The site on this transcriptional regulator posed a problem of mixed chemistry: a binder had to cover a largely helical surface of aromatic and aliphatic side chains while accommodating the charged groups and exposed backbone around it.

Target sequence: MSSPTEATIIRIEEDQTLRYLEGFKLVVDTLMENLIESDLVIFKMRFLEAGMTWEDVAEKLNKTTRYINSRRKVIAKRFIELKGY

Starting binder, a 94-residue minibinder: DEEEFIYSLSREELIELIKKLIKDAELSEKDLEEFRELLRILESGDSDYAEYVIFRVVLKFISNIEKNRRFSSKALEYAAILAQVVFYNIFNID

Modelled complex:
Amino acid sequence: MSSPTEATIIRIEEDQTLRYLEGFKLVVDTLMENLIESDLVIFKMRFLEAGMTWEDVAEKLNKTTRYINSRRKVIAKRFIELKGY
Amino acid sequence: DEEEFIYSLSREELIELIKKLIKDAELSEKDLEEFRELLRILESGDSDYAEYVIFRVVLKFISNIEKNRRFSSKALEYAAILAQVVFYNIFNID
């Protein structure tokens, strides 16, 4: 019969992983609050709404792919900075 | 201290990981159908939808935890790996 200590240890490890996942959501929420509106629209189209390709996003917004790639890099940099590596 | 690890998974490995997550996550039938649709998009092999699918799977799983409070430790591990893929590979342009 497993001891209560073994069950407690498993629960602690689950809590740490759960906290990591909750941190992921916090980073996403914080990013969305801090992005300028034009970048937020790009982020939502790519990742949250219809799952458009980057080319589809550029076409939908009447922007060049070069413009969208530039904003993609800014968005990505902000995401990584908020995570803290 | 977290182990530094390169999360470079092939598309096939990502598909299998999401299948494992779906199997172990104890999802409602509605949520299960939503994950299956995301998986179908990834399996289609069209263009670079992988970033969208992985991101959405992680977010949907977290939402399911918040609503249902039922999950296995295996499902948490699979979701955490997918989240690391997002942090280290999808958003790391350089």
């Amino acid at each position: 019969m497993s001891s209560p200590t073994e069950a407690t240890i498993i629960r602690i490890e689950e809590d740490q992983t759960l906290r990591y996942l909750e941190g992921f959501k916090l980073v996403v929420d914080t990013l969305m609050e801090n992005l300028i509106e034009s970048d937020l629209v790009i982020f939502k189209m790519r990742f949250l709404e219809a799952g458009m390709t980057w080319e589809d996003v550029a076409e939908k917004l009447n922007k060049t792919t070069r413009y969208i790639n530039s904003r993609r890099k800014v968005i990505a940099k902000r995401f990584i900075e908020l995570k803290g590596y | 201290d977290e182990e530094e690890f390169i999360y470079s998974l092939s598309r096939e490995e990502l598909i299998e990981l999401i299948k494992k997550l779906i199997k172990d996550a104890e999802l409602s039938e509605k949520d299960l159908e939503e994950f299956r649709e995301l998986l179908r998009i990834l399996e289609s092999g069209d263009s670079d939808y992988a970033e969208y699918v992985i991101f959405r799977v992680v977010l949907k799983f977290i939402s399911n935890i918040e609503k249902n409070r039922r999950f296995s430790s295996k499902a948490l591990e699979y979701a955490a790996i997918l989240a690391q893929v997002v942090f280290y590979n999808i958003f790391n342009i350089d």

All structures were modeled, and every effect on binding described here is a prediction rather than a measurement. Each step mutated the incumbent, the best design up to that point, and was compared with it. Mutations always refer to the binder, which met the target mainly through its helices 3 and 4.

## Step 1

E51→F + F55→S gave a far poorer predicted binder. Both sites lay in helix 3, where E51 had formed salt bridges with target R46 and R72, and F55 had nestled among target F24, V28, F43, F47 and F79. The variant could not be placed reliably on the target, plausibly because it gave up both charge pairing and hydrophobic burial.

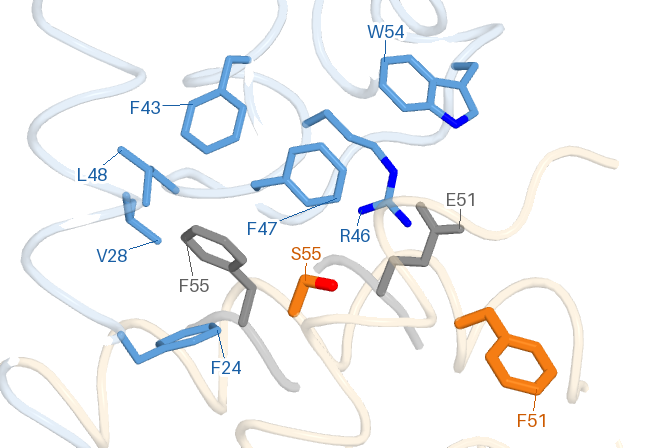
E51→F + F55→S near target F24, F43, R46 and F47, with old side chains in gray, new ones in orange and target residues in blue. These views use one predicted model apiece and draw its polar contacts as dashes; the text counts only contacts that most of the models share.

## Step 2

With Y52→E + F55→I, the design was expected to bind far more weakly. Y52 had rested against target F47 and G51 and hydrogen-bonded to the backbone of target E49. No dependable pose emerged, so the cost of losing either helix 3 ring could not be resolved.

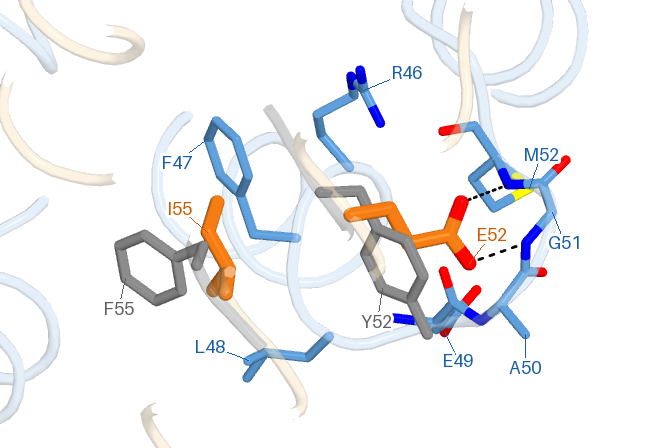
Y52→E + F55→I beside target R46, F47, E49 and G51.

## Step 3

A83→R + I93→T produced a poorer predicted binder. In helix 4, A83 had fitted against target Y20 and F24. Arginine added a hydrogen bond to Y20 and reached target L21, but binder L76 and Q84 lost their packing, suggesting crowding. In the terminal loop, position 93 shifted from target K73 to A76.

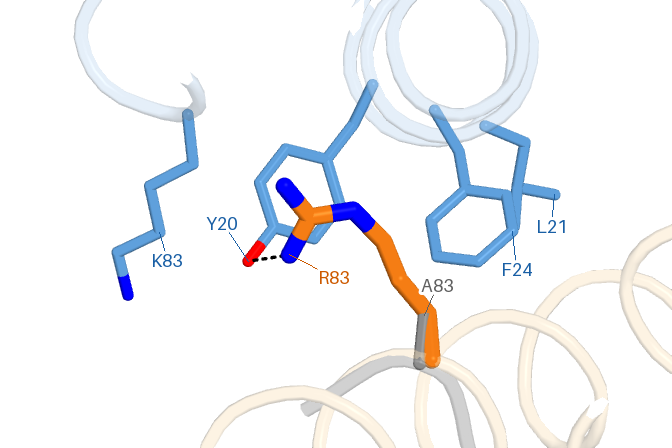
A83→R among target Y20, L21 and F24.

## Step 4

The E51→N + F71→M variant was expected to be a weaker binder. Neutral asparagine lay against target F47 but lacked the salt bridges to target R46 and R72. Loop position 71 only grazed the target before and after, making the lost charge the likelier cause.

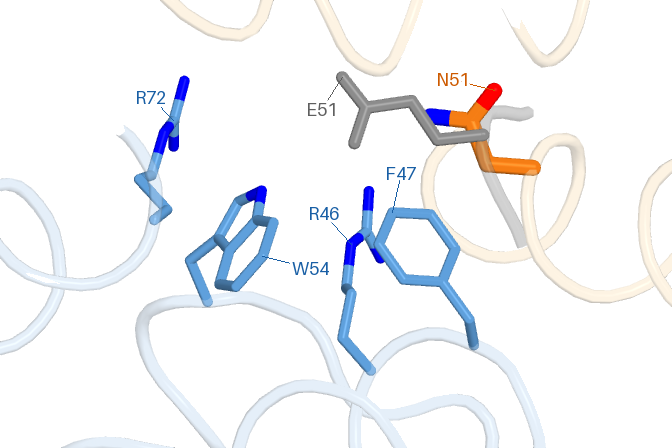
E51→N with target R46, F47, W54 and R72.

## Step 5

F55→V + F71→Q also made a poorer predicted binder. Of the hydrophobic pocket that F55 had filled, valine reached only target F47, and binder V58, F61 and I62 lost contacts too. Glutamine made no lasting contact. Valine was probably too small for the pocket.

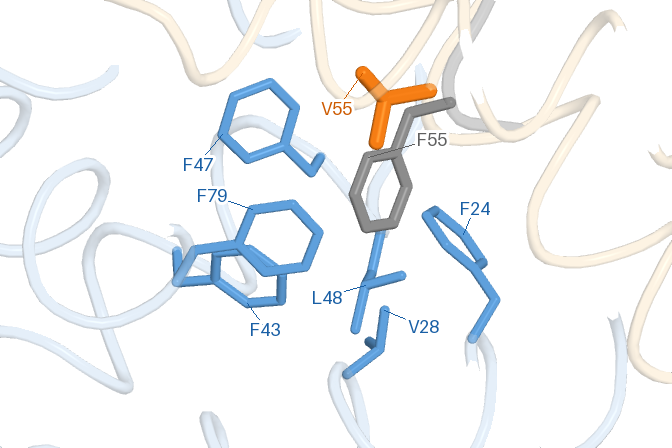
F55→V facing target F24, V28, F43 and F47.

## Step 6

A weaker binder was predicted for S47→T + A79→I. Position 47 in helix 3 stayed clear of the target, while position 79 in helix 4 still touched target L21. Binder F61, L76 and A83 lost packing despite gains elsewhere, perhaps because the bulkier isoleucine held the surfaces apart.

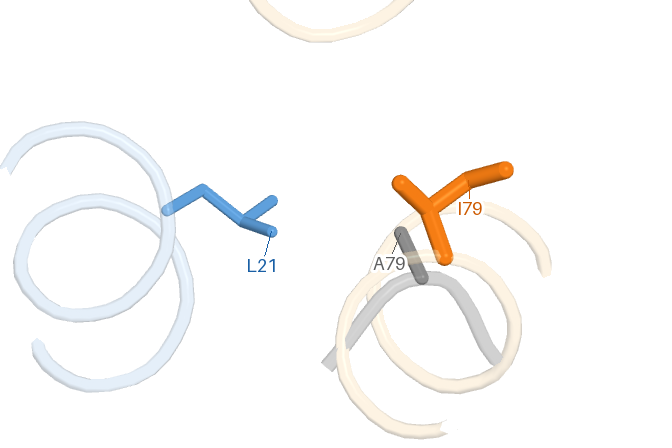
A79→I against target L21.

## Step 7

Y52→S + F87→P yielded a poorer predicted binder. Serine kept contact with target F47 but lost target G51 and the backbone hydrogen bond. In helix 4, F87 had touched target Y20, F24, F79 and K83, whereas proline met only F79. Proline may also have distorted the helix, since binder A83 and Q84 withdrew from target Y20.

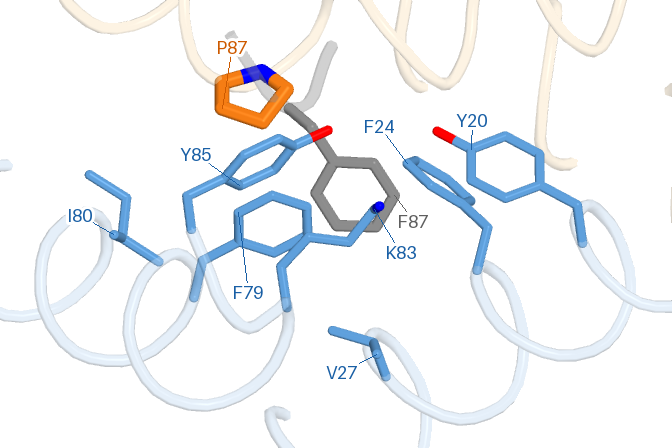
F87→P near target Y20, F24, F79 and K83.

## Step 8

After I62→L + I93→G, binding was expected to be weaker. I62 in helix 3 had spanned target L21, F24 and K25, but leucine, which branches farther from the backbone, retained only L21. Glycine abandoned the loop's contact with target K73. Either loss could have mattered.

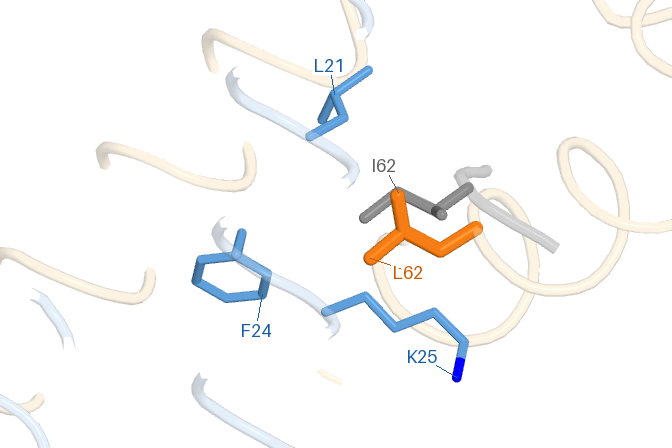
I62→L beside target L21, F24 and K25.

## Step 9

F87→E + I90→A gave a better predicted binder and became the incumbent. Glutamate lost the ring's contact with target F24 but still lay along target F79 and K83, adding a salt bridge to K83 and a hydrogen bond to target Y20. A carboxylate plausibly suited this polar rim better than a phenyl ring. Alanine, a turn further along helix 4, kept the contact with target F47; its share of the gain was not isolated.

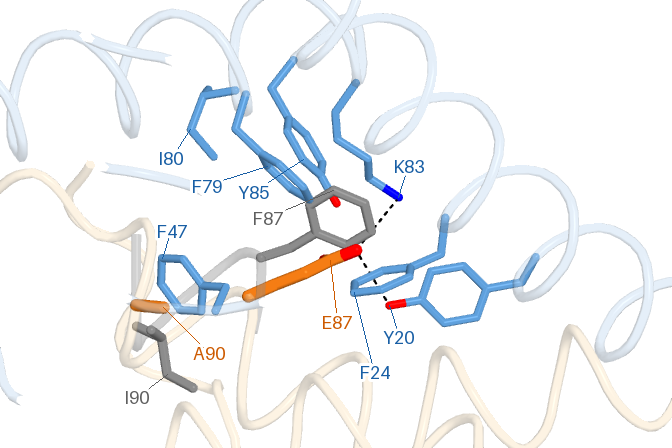
F87→E + I90→A with target Y20, F47, F79 and K83.

## Step 10

Against the new incumbent, F55→L + V86→A was a poorer predicted binder. Leucine held target F24 and F47 but no longer reached target V28, F43 or L48. In helix 4, alanine merely brushed the target F24 ring that valine had pressed against. Both mutations thinned the hydrophobic center, which likely explained the decline.

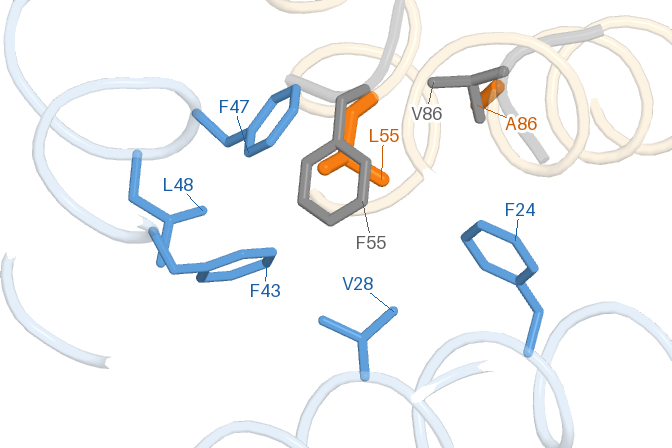
F55→L + V86→A around target F24, V28, F43 and F47.

## Step 11

D48→N + F55→E was expected to be a far weaker binder. D48 in helix 3 had touched target T53 and hydrogen-bonded through backbone to target R46, a bond that asparagine could in principle retain. The model found no trustworthy pose, most plausibly because a carboxylate at position 55 faced a nonpolar pocket.

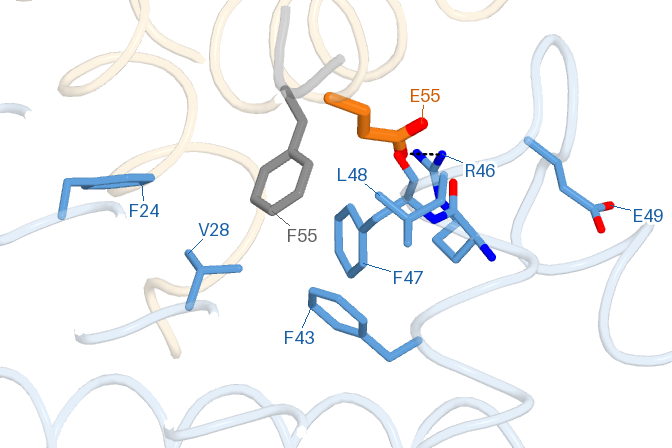
F55→E amid target F24, V28, F43 and F47.

## Step 12

R56→Q + F91→M was expected to be a stronger binder, and both mutations were carried forward. In helix 3, the hydrogen bond from position 56 moved from the backbone of target L48 to that of F47. In helix 4, F91 had contacted target F43, F47, A76 and F79, whereas methionine settled on target I80 and Y85. Binder E51 gained a hydrogen bond to target W54, Q84 gained one to target Y20, and F61 regained target L21. Flexible methionine may have let the helices seat better, although neither mutation was tested alone.

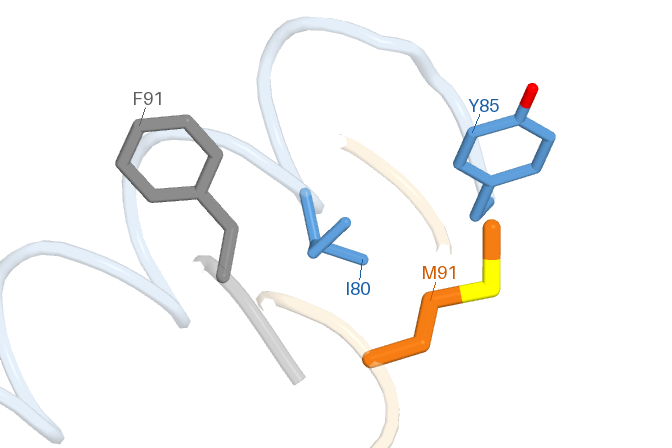
F91→M near target I80 and Y85, with the old binder superimposed on the new pose.

## Step 13

A80→S + Q84→H was an essentially equivalent predicted binder, and the incumbent stayed. Both helix 4 positions still lay against target Y20. The hydrogen bond at position 84 involved backbone and survived the exchange, consistent with tolerance of modest changes here.

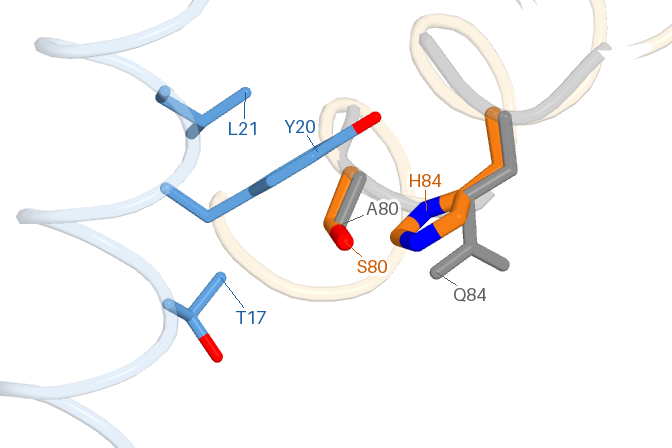
A80→S + Q84→H alongside target T17, Y20 and L21.

## Step 14

M91→K + I93→S resulted in a poorer predicted binder. Lysine kept target I80 but lost Y85. I93 had lain across target R72, K73 and A76, whereas serine only skimmed the latter pair. Reduced nonpolar coverage, and perhaps added positive charge near a basic surface, could account for the result.

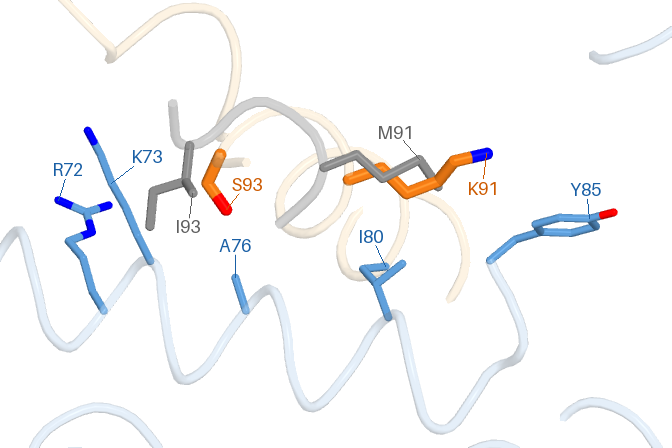
M91→K + I93→S with target R72, K73, A76, I80 and Y85.

## Step 15

D48→E + I62→V left predicted binding about the same and was not adopted. Glutamate preserved the backbone hydrogen bond to target R46 and the contact with T53. Valine, β-branched like isoleucine, kept target L21 and K25. A new salt bridge between binder E66 and target K25 brought no evident net benefit.

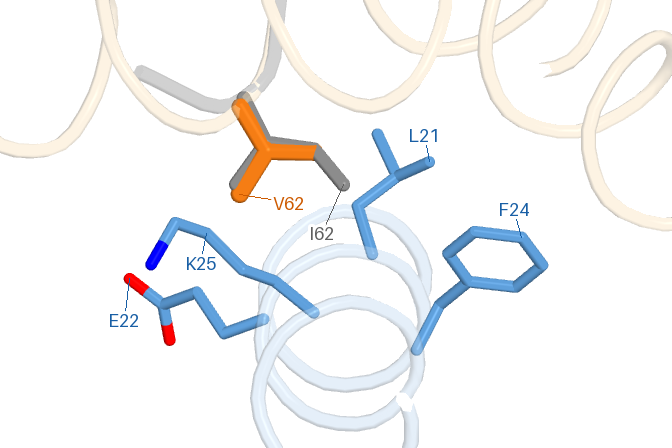
I62→V next to target L21, F24 and K25.

## Step 16

F55→P + S63→I made a far poorer predicted binder. Proline touched only target F47, leaving the rest of the pocket unfilled and probably straining helix 3. Isoleucine, in the same helix, replaced a serine that had no stable contact and scarcely reached target K25.

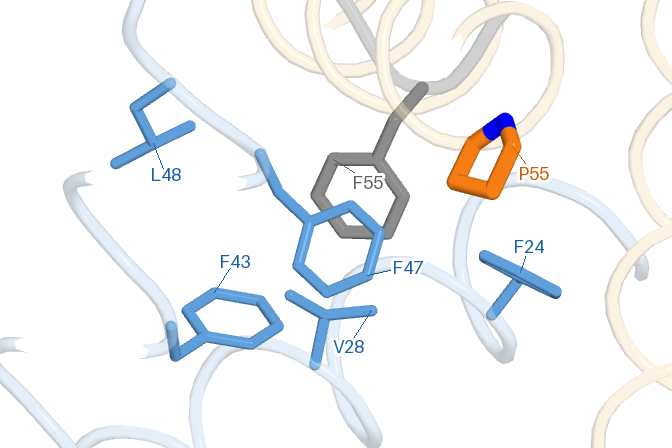
F55→P opposite target F24, V28, F43, F47 and L48.

## Final design and target preferences

The best design was the incumbent from step 12, carrying R56→Q + F87→E + I90→A + F91→M. It had a confidently modeled interface and was a far better predicted binder than the start.

Final sequence: DEEEFIYSLSREELIELIKKLIKDAELSEKDLEEFRELLRILESGDSDYAEYVIFQVVLKFISNIEKNRRFSSKALEYAAILAQVVEYNAMNID

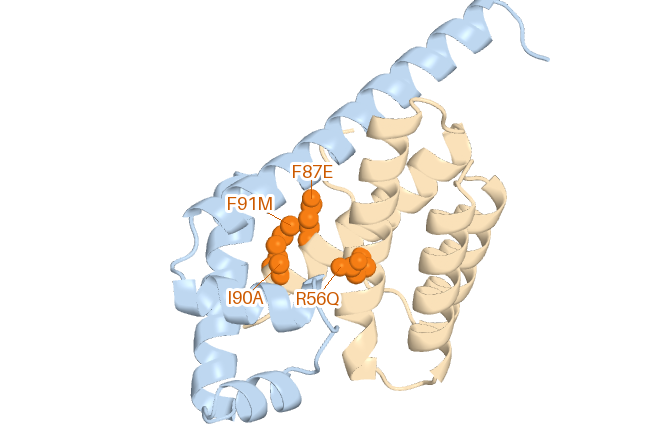
The final complex, with the target in pale blue, the binder in pale orange and side chains that differ from the start as orange spheres.

The predictions favored a hydrophobic center with matched polar edges. Binder F55 filled the pocket of target F24, V28, F43, F47 and L48, and every variant that replaced it fared worse, though each carried a second mutation. Y52 covered target F47, V58, L59 and V86 covered target F24, and a β-branched residue at position 62 suited target L21 and K25.

At the edges, the models favored glutamate at binder position 51 for target R46 and at 87 for target K83 and Y20, together with glutamine at 56 for the target backbone. They preferred small residues at binder positions 79, 83 and 90, and nonpolar M91 and I93 over the target's R72 to Y85 stretch. Positions 48, 80 and 84 tolerated modest changes. The features to avoid, as inferred from paired mutations, were a smaller or charged residue at 55, bulk at 79 or 83, proline in the contacting helices, and loss of the charge at 51 or the nonpolar side chain at 93.